The binder in this run covers a mostly helical surface of a DUF222 domain-containing protein from an unclassified Microbacterium. A nonpolar strip of valine, leucine and phenylalanine runs across that surface, with aspartates and a histidine toward one end and an arginine toward the other. The binder is a helical miniprotein of 94 residues. All structures and binding effects described here are inferred by computation, and none has been observed in an experiment.

Target sequence: MSTRPAAPRRRDTRSRGAVLRELERIRARIAALQAEELGLLARADAIAAEQTARVPSSAGREREMPLREMAAEVGTVLRRSDRVIQDRLHDATVLVTGFPATVAALRSGAIDTSHVR

Starting binder sequence: MSDLEDENLSSDEIHDELIASIKEIAEAVDDDPEEVKERGERFKESLKEHAGKLTIEQTAEIAEEILDLLEKLRENGMSSDEVYARFRVLDENQ

The predicted pose of the binder on its target:
Amino acid sequence: MSTRPAAPRRRDTRSRGAVLRELERIRARIAALQAEELGLLARADAIAAEQTARVPSSAGREREMPLREMAAEVGTVLRRSDRVIQDRLHDATVLVTGFPATVAALRSGAIDTSHVR
Amino acid sequence: MSDLEDENLSSDEIHDELIASIKEIAEAVDDDPEEVKERGERFKESLKEHAGKLTIEQTAEIAEEILDLLEKLRENGMSSDEVYARFRVLDENQ
Repeated sequence: MSTRPAAPRRRDTRSRGAVLRELERIRARIAALQAEELGLLARADAIAAEQTARVPSSAGREREMPLREMAAEVGTVLRRSDRVIQDRLHDATVLVTGFPATVAALRSGAIDTSHVR
Repeated sequence: MSDLEDENLSSDEIHDELIASIKEIAEAVDDDPEEVKERGERFKESLKEHAGKLTIEQTAEIAEEILDLLEKLRENGMSSDEVYARFRVLDENQ
């Protein structure tokens, strides 16, 4: 026996506004998790950059290996190609360092739900 | 200057103007690198000033549009490193 839709009179306190508020809460938490993921990707990018800075070679290709290795490992976790992940690592760094107010707003959405209008 | 100086703008109007600002950056990519930089700086300042008036959903859409801009810059020949250099926060590099 599947659940029946409640009659509108029976559950009128779950109005359109209540549903929209709950959706906003869920979307805010999703945004906060996305901000956390961006932070982790930017950290991974920074780790790869630090490793590249330690490569003493002027051989060019060898300096690409830390980023490729990081992207492959992150890609295993995220089930994406290392090429896609390389772009995402750099983009995350751009967001985190170049648009800090935007990332902070996304992150604060998980704790600032009391201002939903 | 955009209409963002109006004190009575709704969050939707702010969001639409910010989206338009991102698209104007993308349009300058083929024509003038200095214009990309200037529009990017104005966009960053406008976003910083108005971030508190956006809903979380609008903020997420702005973030996605920024990511789309970065992709378009790469498709037009700007490397991710060049994009990164243009949008970094500068206070750490004093």

At the start, binder helix 2 rests on target F99, helix 3 stretches from target R27 and L106 to D87 and D91, and helix 4 covers target H90, T93 and V94. Each trial makes one or more substitutions in the working design, the best binder so far, and is compared with it.

Trial 1 makes the substitution A60Q in helix 3, where the alanine only grazes target L106. The change is predicted to improve binding. Glutamine packs on target A31 and hydrogen bonds to target Q34, so its length and amide tip probably reach partners that a methyl group cannot. Q60 enters the working design.

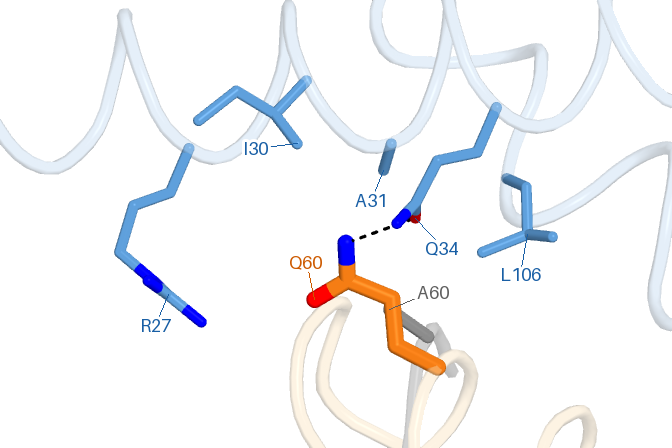
A60Q near target A31, Q34 and L106, with the old side chain in gray, the new one in orange and target residues in blue. These views use one predicted model apiece and draw its polar contacts as dashes; the text goes by what most predictions agree on, which may be fewer bonds.

Trial 2 combines K48D in helix 2 with S80H in helix 4. The lysine has no steady target contact, while the serine packs on target H90. The modelled interaction gets stronger, and both substitutions are kept. D48 brushes target A101, and H80 adds a hydrogen bond to the packing on target H90. That bond is a plausible source of the gain, though neither substitution is tested alone.

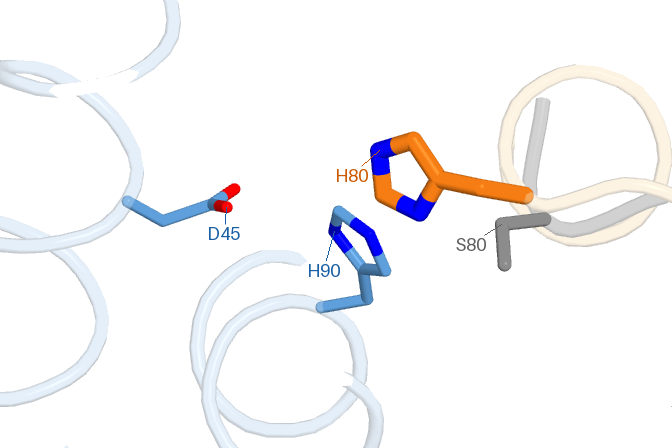
S80H with target D45 and H90.

Trial 3 tries F43I, A51E and Q60H. Binder F43 lies on target F99, A51 lies on target A101, and Q60 has its contacts with target A31 and Q34. Together they are predicted to impair binding, so the working design stands. H60 preserves the glutamine's contacts, but I43 hardly reaches F99, E51 leaves A101, and binder K44 loses a hydrogen bond to the backbone of target G98. These losses along helix 2 may outweigh new packing between binder T59 and target T102.

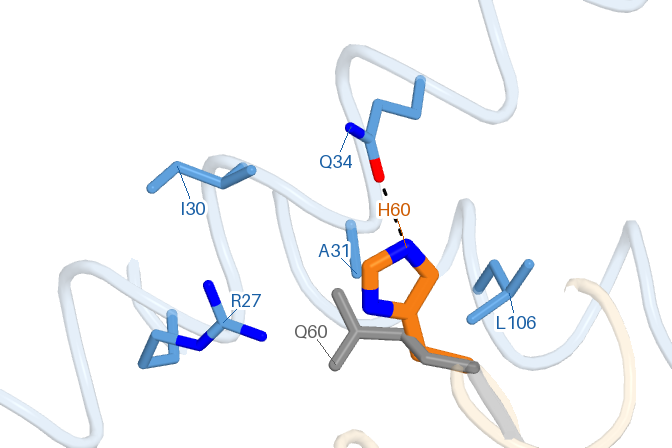
Q60H among target R27, A31, Q34 and L106.

Trial 4 is T59V, at a helix 3 threonine that packs on target L106. Predicted binding is about the same, and T59 stays. Valine touches target A105 as well as L106. The two side chains have nearly the same shape, which may matter more here than the hydroxyl group.

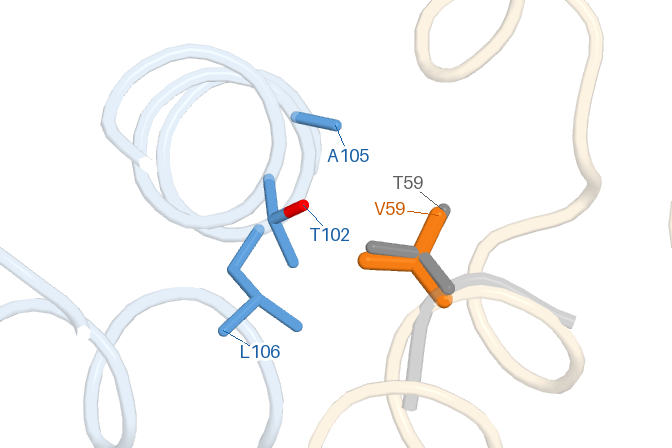
T59V beside target T102, A105 and L106.

Trial 5 pairs I56T with L67I, both in helix 3. Binder I56 sits against target G109, and L67 against target D91 and L95. The pair is predicted to improve binding and is carried forward. T56 lightly touches target R27, A28, A31 and G109, I67 keeps the leucine's partners, and binder V83 now packs on target H90. A subtle resettling of the binder could be responsible, but the contacts give no clear explanation.

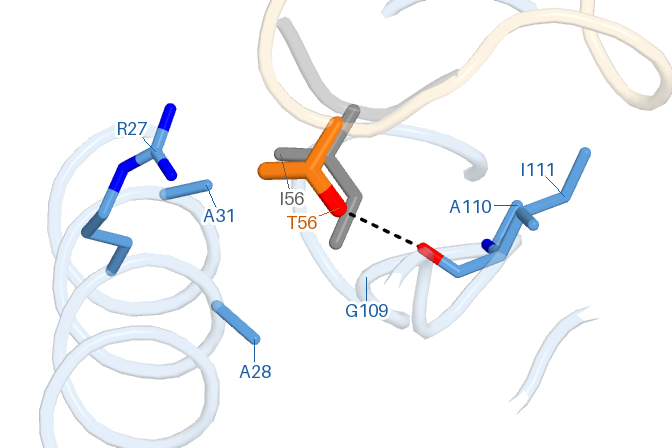
I56T with target R27, A28, A31 and G109.

Trial 6 introduces K44I and L70R. The helix 2 lysine packs on target G98 and F99 and hydrogen bonds to the G98 backbone, while the helix 3 leucine packs on target D91 and V94. The modelled interaction gets far weaker, and the variant is dropped. With no reliable bound arrangement, there are no new contacts to read. Isoleucine cannot make the lysine's side-chain hydrogen bond, and arginine puts a long, charged group where leucine meets V94. Either could be the cause.

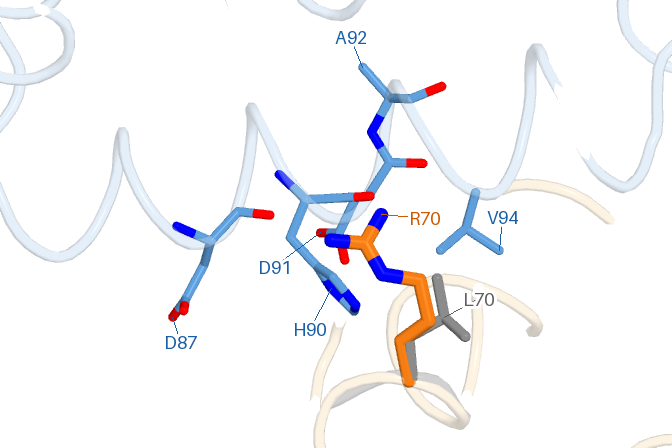
L70R overlaid on the earlier design's pose, near target D87, H90, D91 and V94.

Trial 7 brings together S2I in a loop, I25L in helix 1 and A51V in helix 2. Of the old residues, only A51 steadily touches the target, at A101. Predicted binding hardly moves, and none of the three is adopted. V51 still packs on A101, and the other two positions remain out of contact, so the target probably meets much the same surface.

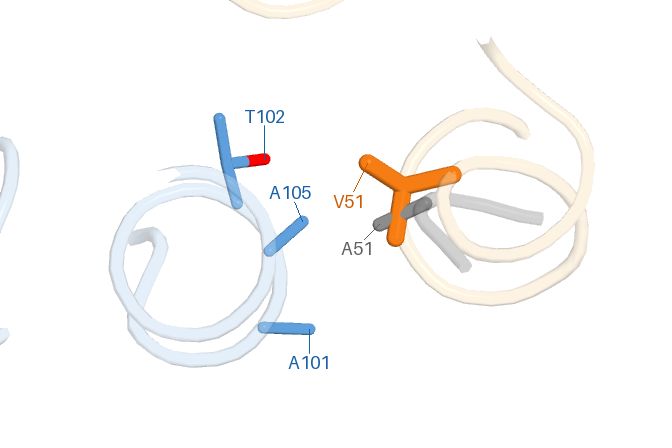
A51V next to target A101, T102 and A105.

Trial 8 makes D48M and K53L in helix 2. The aspartate skims target F99 and A101, and the lysine has no lasting contact. This pair is predicted to impair binding and is set aside. Yet M48 packs on A101, L53 grazes target T113, and binder T56 gains a hydrogen bond to the backbone of target G109. The contacts do not explain the loss, and they show that touching more of the target need not help.

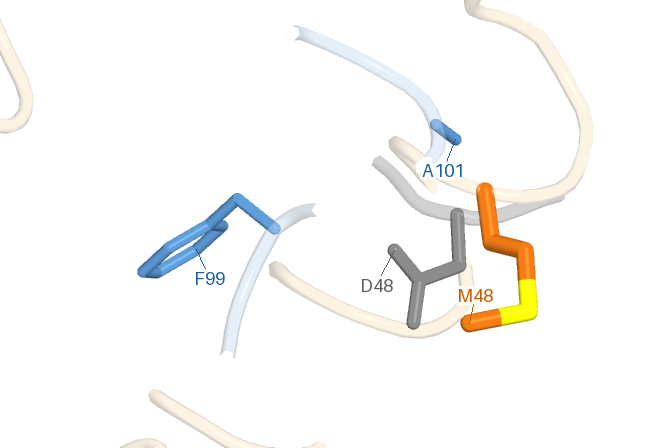
D48M with target F99 and A101.

Trial 9 is K44R, replacing the lysine that packs on target G98 and F99 and bonds to the G98 backbone. The modelled interaction is essentially unchanged, so K44 remains. Arginine keeps the packing without the hydrogen bond, which suggests that this bond is dispensable when a long, basic side chain holds the position.

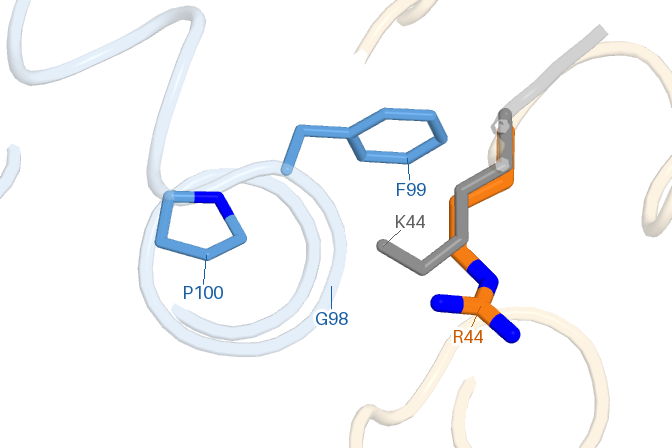
K44R beside target G98, F99 and P100.

Trial 10 enlarges helix 4 residues with V83Y and F87W. The valine packs on target H90 and the phenylalanine on target F99. There is little change in predicted binding, and the working design stays as it is. Y83 keeps H90, W87 covers target V94 along with F99, and binder H80 reaches target D87. The site seems to have room for larger rings without rewarding them.

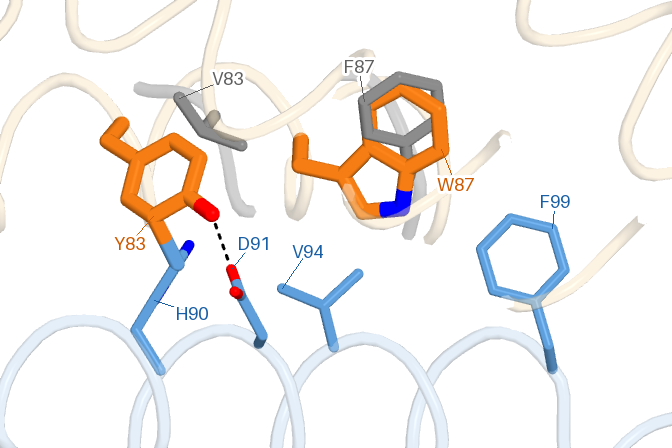
V83Y and F87W near target H90, D91, V94 and F99, with the old binder overlaid on the new pose.

Trial 11 tests V89T in the loop after helix 4, where valine makes no steady contact. Predicted binding stays level, and the substitution is not kept. Threonine hydrogen bonds to the backbone of target T97, but at the edge of an interface such a bond may do little more than replace one to water.

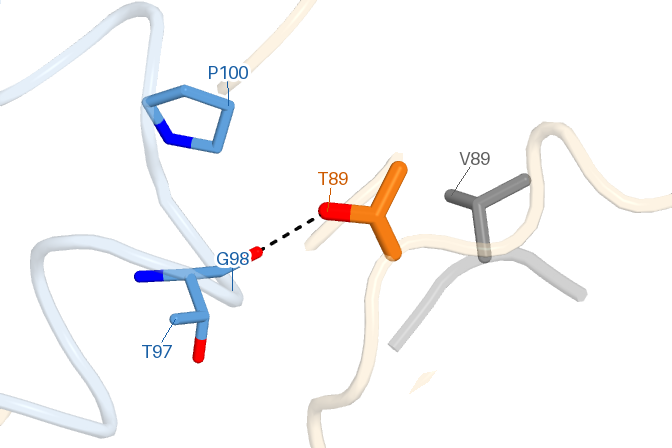
V89T with target T97, G98 and P100.

Trial 12 combines A51V and V89T with Y84A. Binder A51 packs on target A101, V89 has no steady partner, and Y84 in helix 4 packs on target V94 and hydrogen bonds to target T97. The modelled interaction gets stronger, and all three join the working design. V51 stays on A101, and A84 only brushes V94. T89 bonds to the T97 backbone, now also through its own backbone, and binder H80 bonds to target D45. Meanwhile binder L70, R74 and V83 lose packing on target D91, D87 and H90, respectively.

A51V and V89T made no clear difference in earlier trials, so removing the bulky tyrosine may let helix 4 and the loop settle into a better fit. Y84A is never tried alone, however, and the gain belongs to the combination.

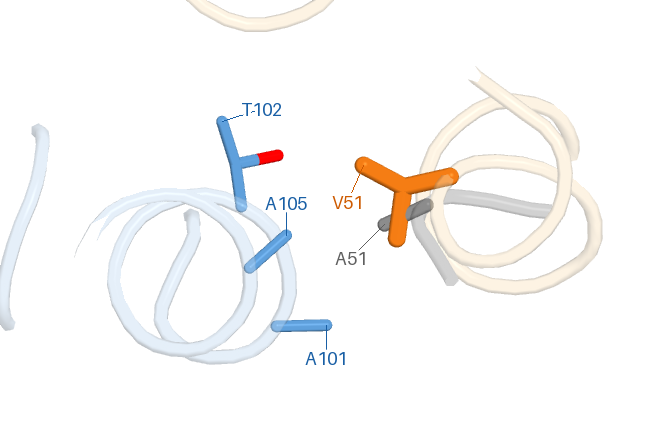
A51V alongside target A101, T102 and A105.

Trial 13 restores two starting residues with Q60A and I67L. Binder Q60 packs on target A31 and L106 and bonds to Q34, while I67 packs on target D91 and L95. The reversal is predicted to impair binding and is rejected. L67 keeps the same partners, but A60 retains only a faint touch on L106. Binder H80 also loses target D45 and T93, although L70 and R74 regain their packing and binder E71 no longer sits close to the like-charged D91. Given trial 1, losing the glutamine is the likeliest cause.

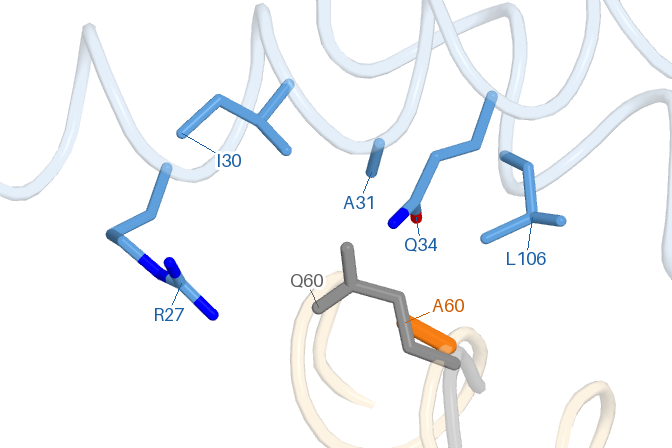
Q60A among target R27, A31, Q34 and L106.

Trial 14 makes E57G and T59V in helix 3. The glutamate forms a salt bridge with target R27, and the threonine packs on target L106. The modelled interaction holds about steady, and neither is adopted. G57 has no steady contact, while V59 again covers target A105 and L106. Since T59V alone was also neutral, the salt bridge probably contributes little.

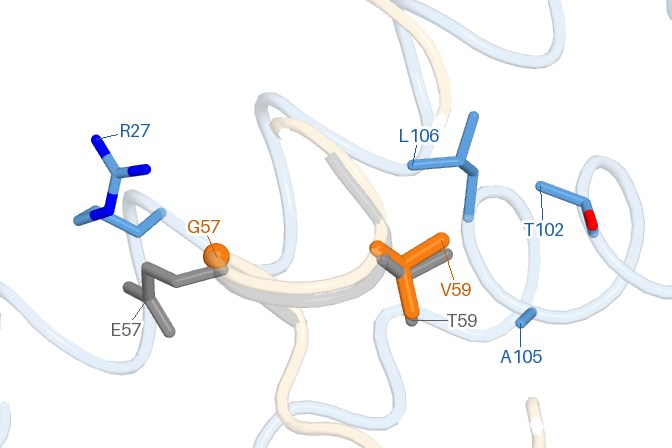
E57G and T59V with target R27, A105 and L106.

Trial 15 tries D48M, R74F and F87L. Binder D48 grazes target A101, R74 in helix 3 forms salt bridges with target D87 and D91, and binder F87 packs on target V94 and F99. The set is predicted to impair binding severely and is discarded. No dependable pose emerges. Phenylalanine cannot pair with the aspartates, leucine offers the nonpolar strip less surface, and D48M was part of an earlier loss, so the blame cannot be assigned to any one substitution.

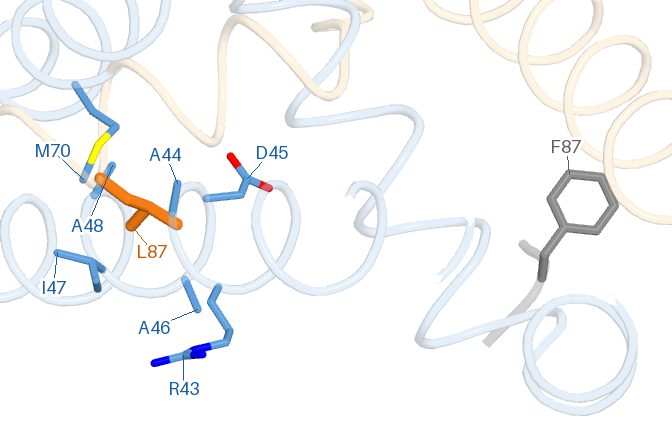
F87L overlaid on the earlier design's pose, with target R43, A44, D45, I47 and M70.

Trial 16 is I67V, shortening the residue that packs on target D91 and L95. Predicted binding is much as before, and I67 is retained. Valine keeps D91 but gives up L95, which suggests that this position tolerates some variation in aliphatic size.

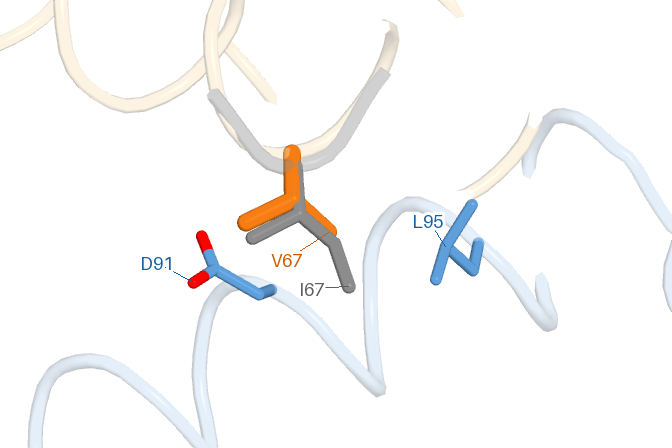
I67V beside target D91 and L95.

Trial 17 pairs I66F with H80I. The helix 3 isoleucine packs on target L95 and F99, while the histidine bonds to target D45 and packs on target H90 and T93. The modelled interaction gets much weaker, so the working design is unchanged. The binder shifts: F66 keeps L95 and F99, I80 only skims target H90 and V94, and binder I67 loses target D91. The lost histidine contacts, crowding by the new ring, or both could account for this.

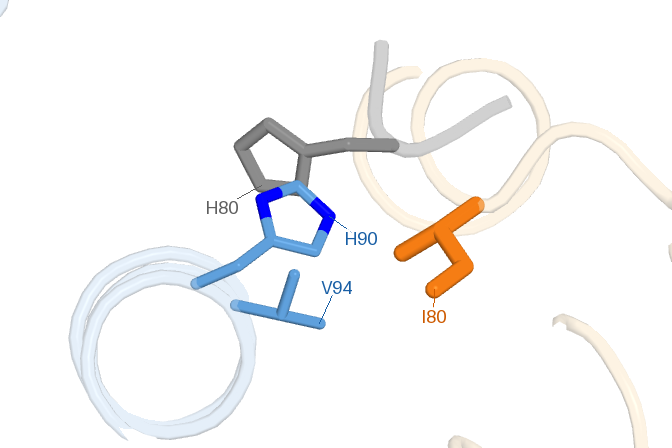
H80I near target H90 and V94, with the old binder overlaid on the new pose.

Trial 18 makes F43Y at the helix 2 phenylalanine that rests on target F99. The change has no clear effect on predicted binding, and F43 stays. Tyrosine makes no steady target contact, so this packing appears expendable, perhaps because other binder residues also cover F99. That cautions against blaming trial 3 on F43I alone.

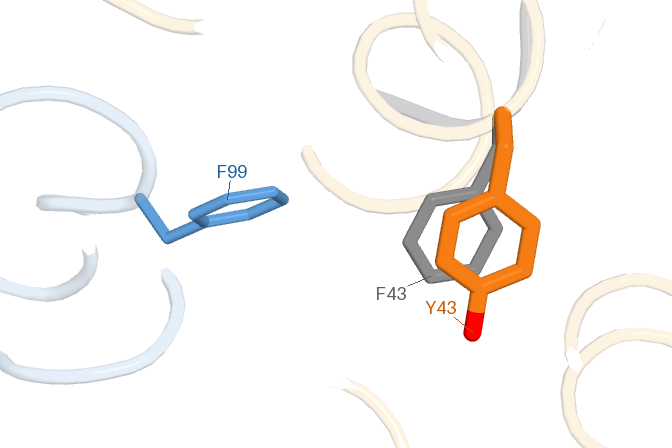
F43Y with target F99.

The best design overall is the one from trial 12, carrying K48D, A51V, I56T, A60Q, L67I, S80H, Y84A and V89T. It is predicted to bind far better than the starting binder, and its interface is modelled with confidence.

Final binder sequence: MSDLEDENLSSDEIHDELIASIKEIAEAVDDDPEEVKERGERFKESLDEHVGKLTTEQTQEIAEEIIDLLEKLRENGMSHDEVAARFRTLDENQ

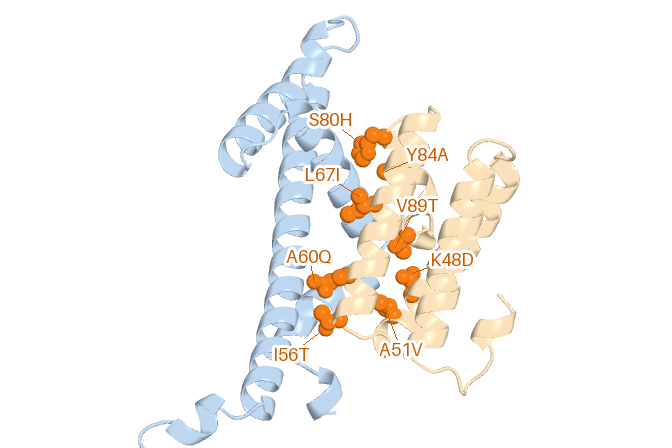
The whole final complex, with the target in pale blue, the binder in pale orange and the side chains that differ from the start as orange spheres.

The predictions favor a binder that covers target V94, L95 and F99 with nonpolar side chains, here binder L47, I66, L70 and an aromatic residue at 87, with an aliphatic residue at 67. Around that core, they favor glutamine at binder position 60 to reach target A31 and Q34, the only gain shown by a lone substitution. With less certainty, they favor histidine at binder 80 facing target D45 and H90, arginine at 74 facing target D87 and D91, and a long basic residue at 44 beside target G98. Small side chains at binder 51 and 84 together with threonine at 89 suit target A101, V94 and T97.

The predictions discourage trimming binder position 60 to alanine. They also warn against nonpolar replacements at binder 44, 48, 74 and 80, a charge at 51 or 70, a ring at 66 and a smaller residue at 87, although each of these fared poorly only alongside other substitutions. Extra bulk or an isolated new contact at the rim brings no predicted benefit by itself.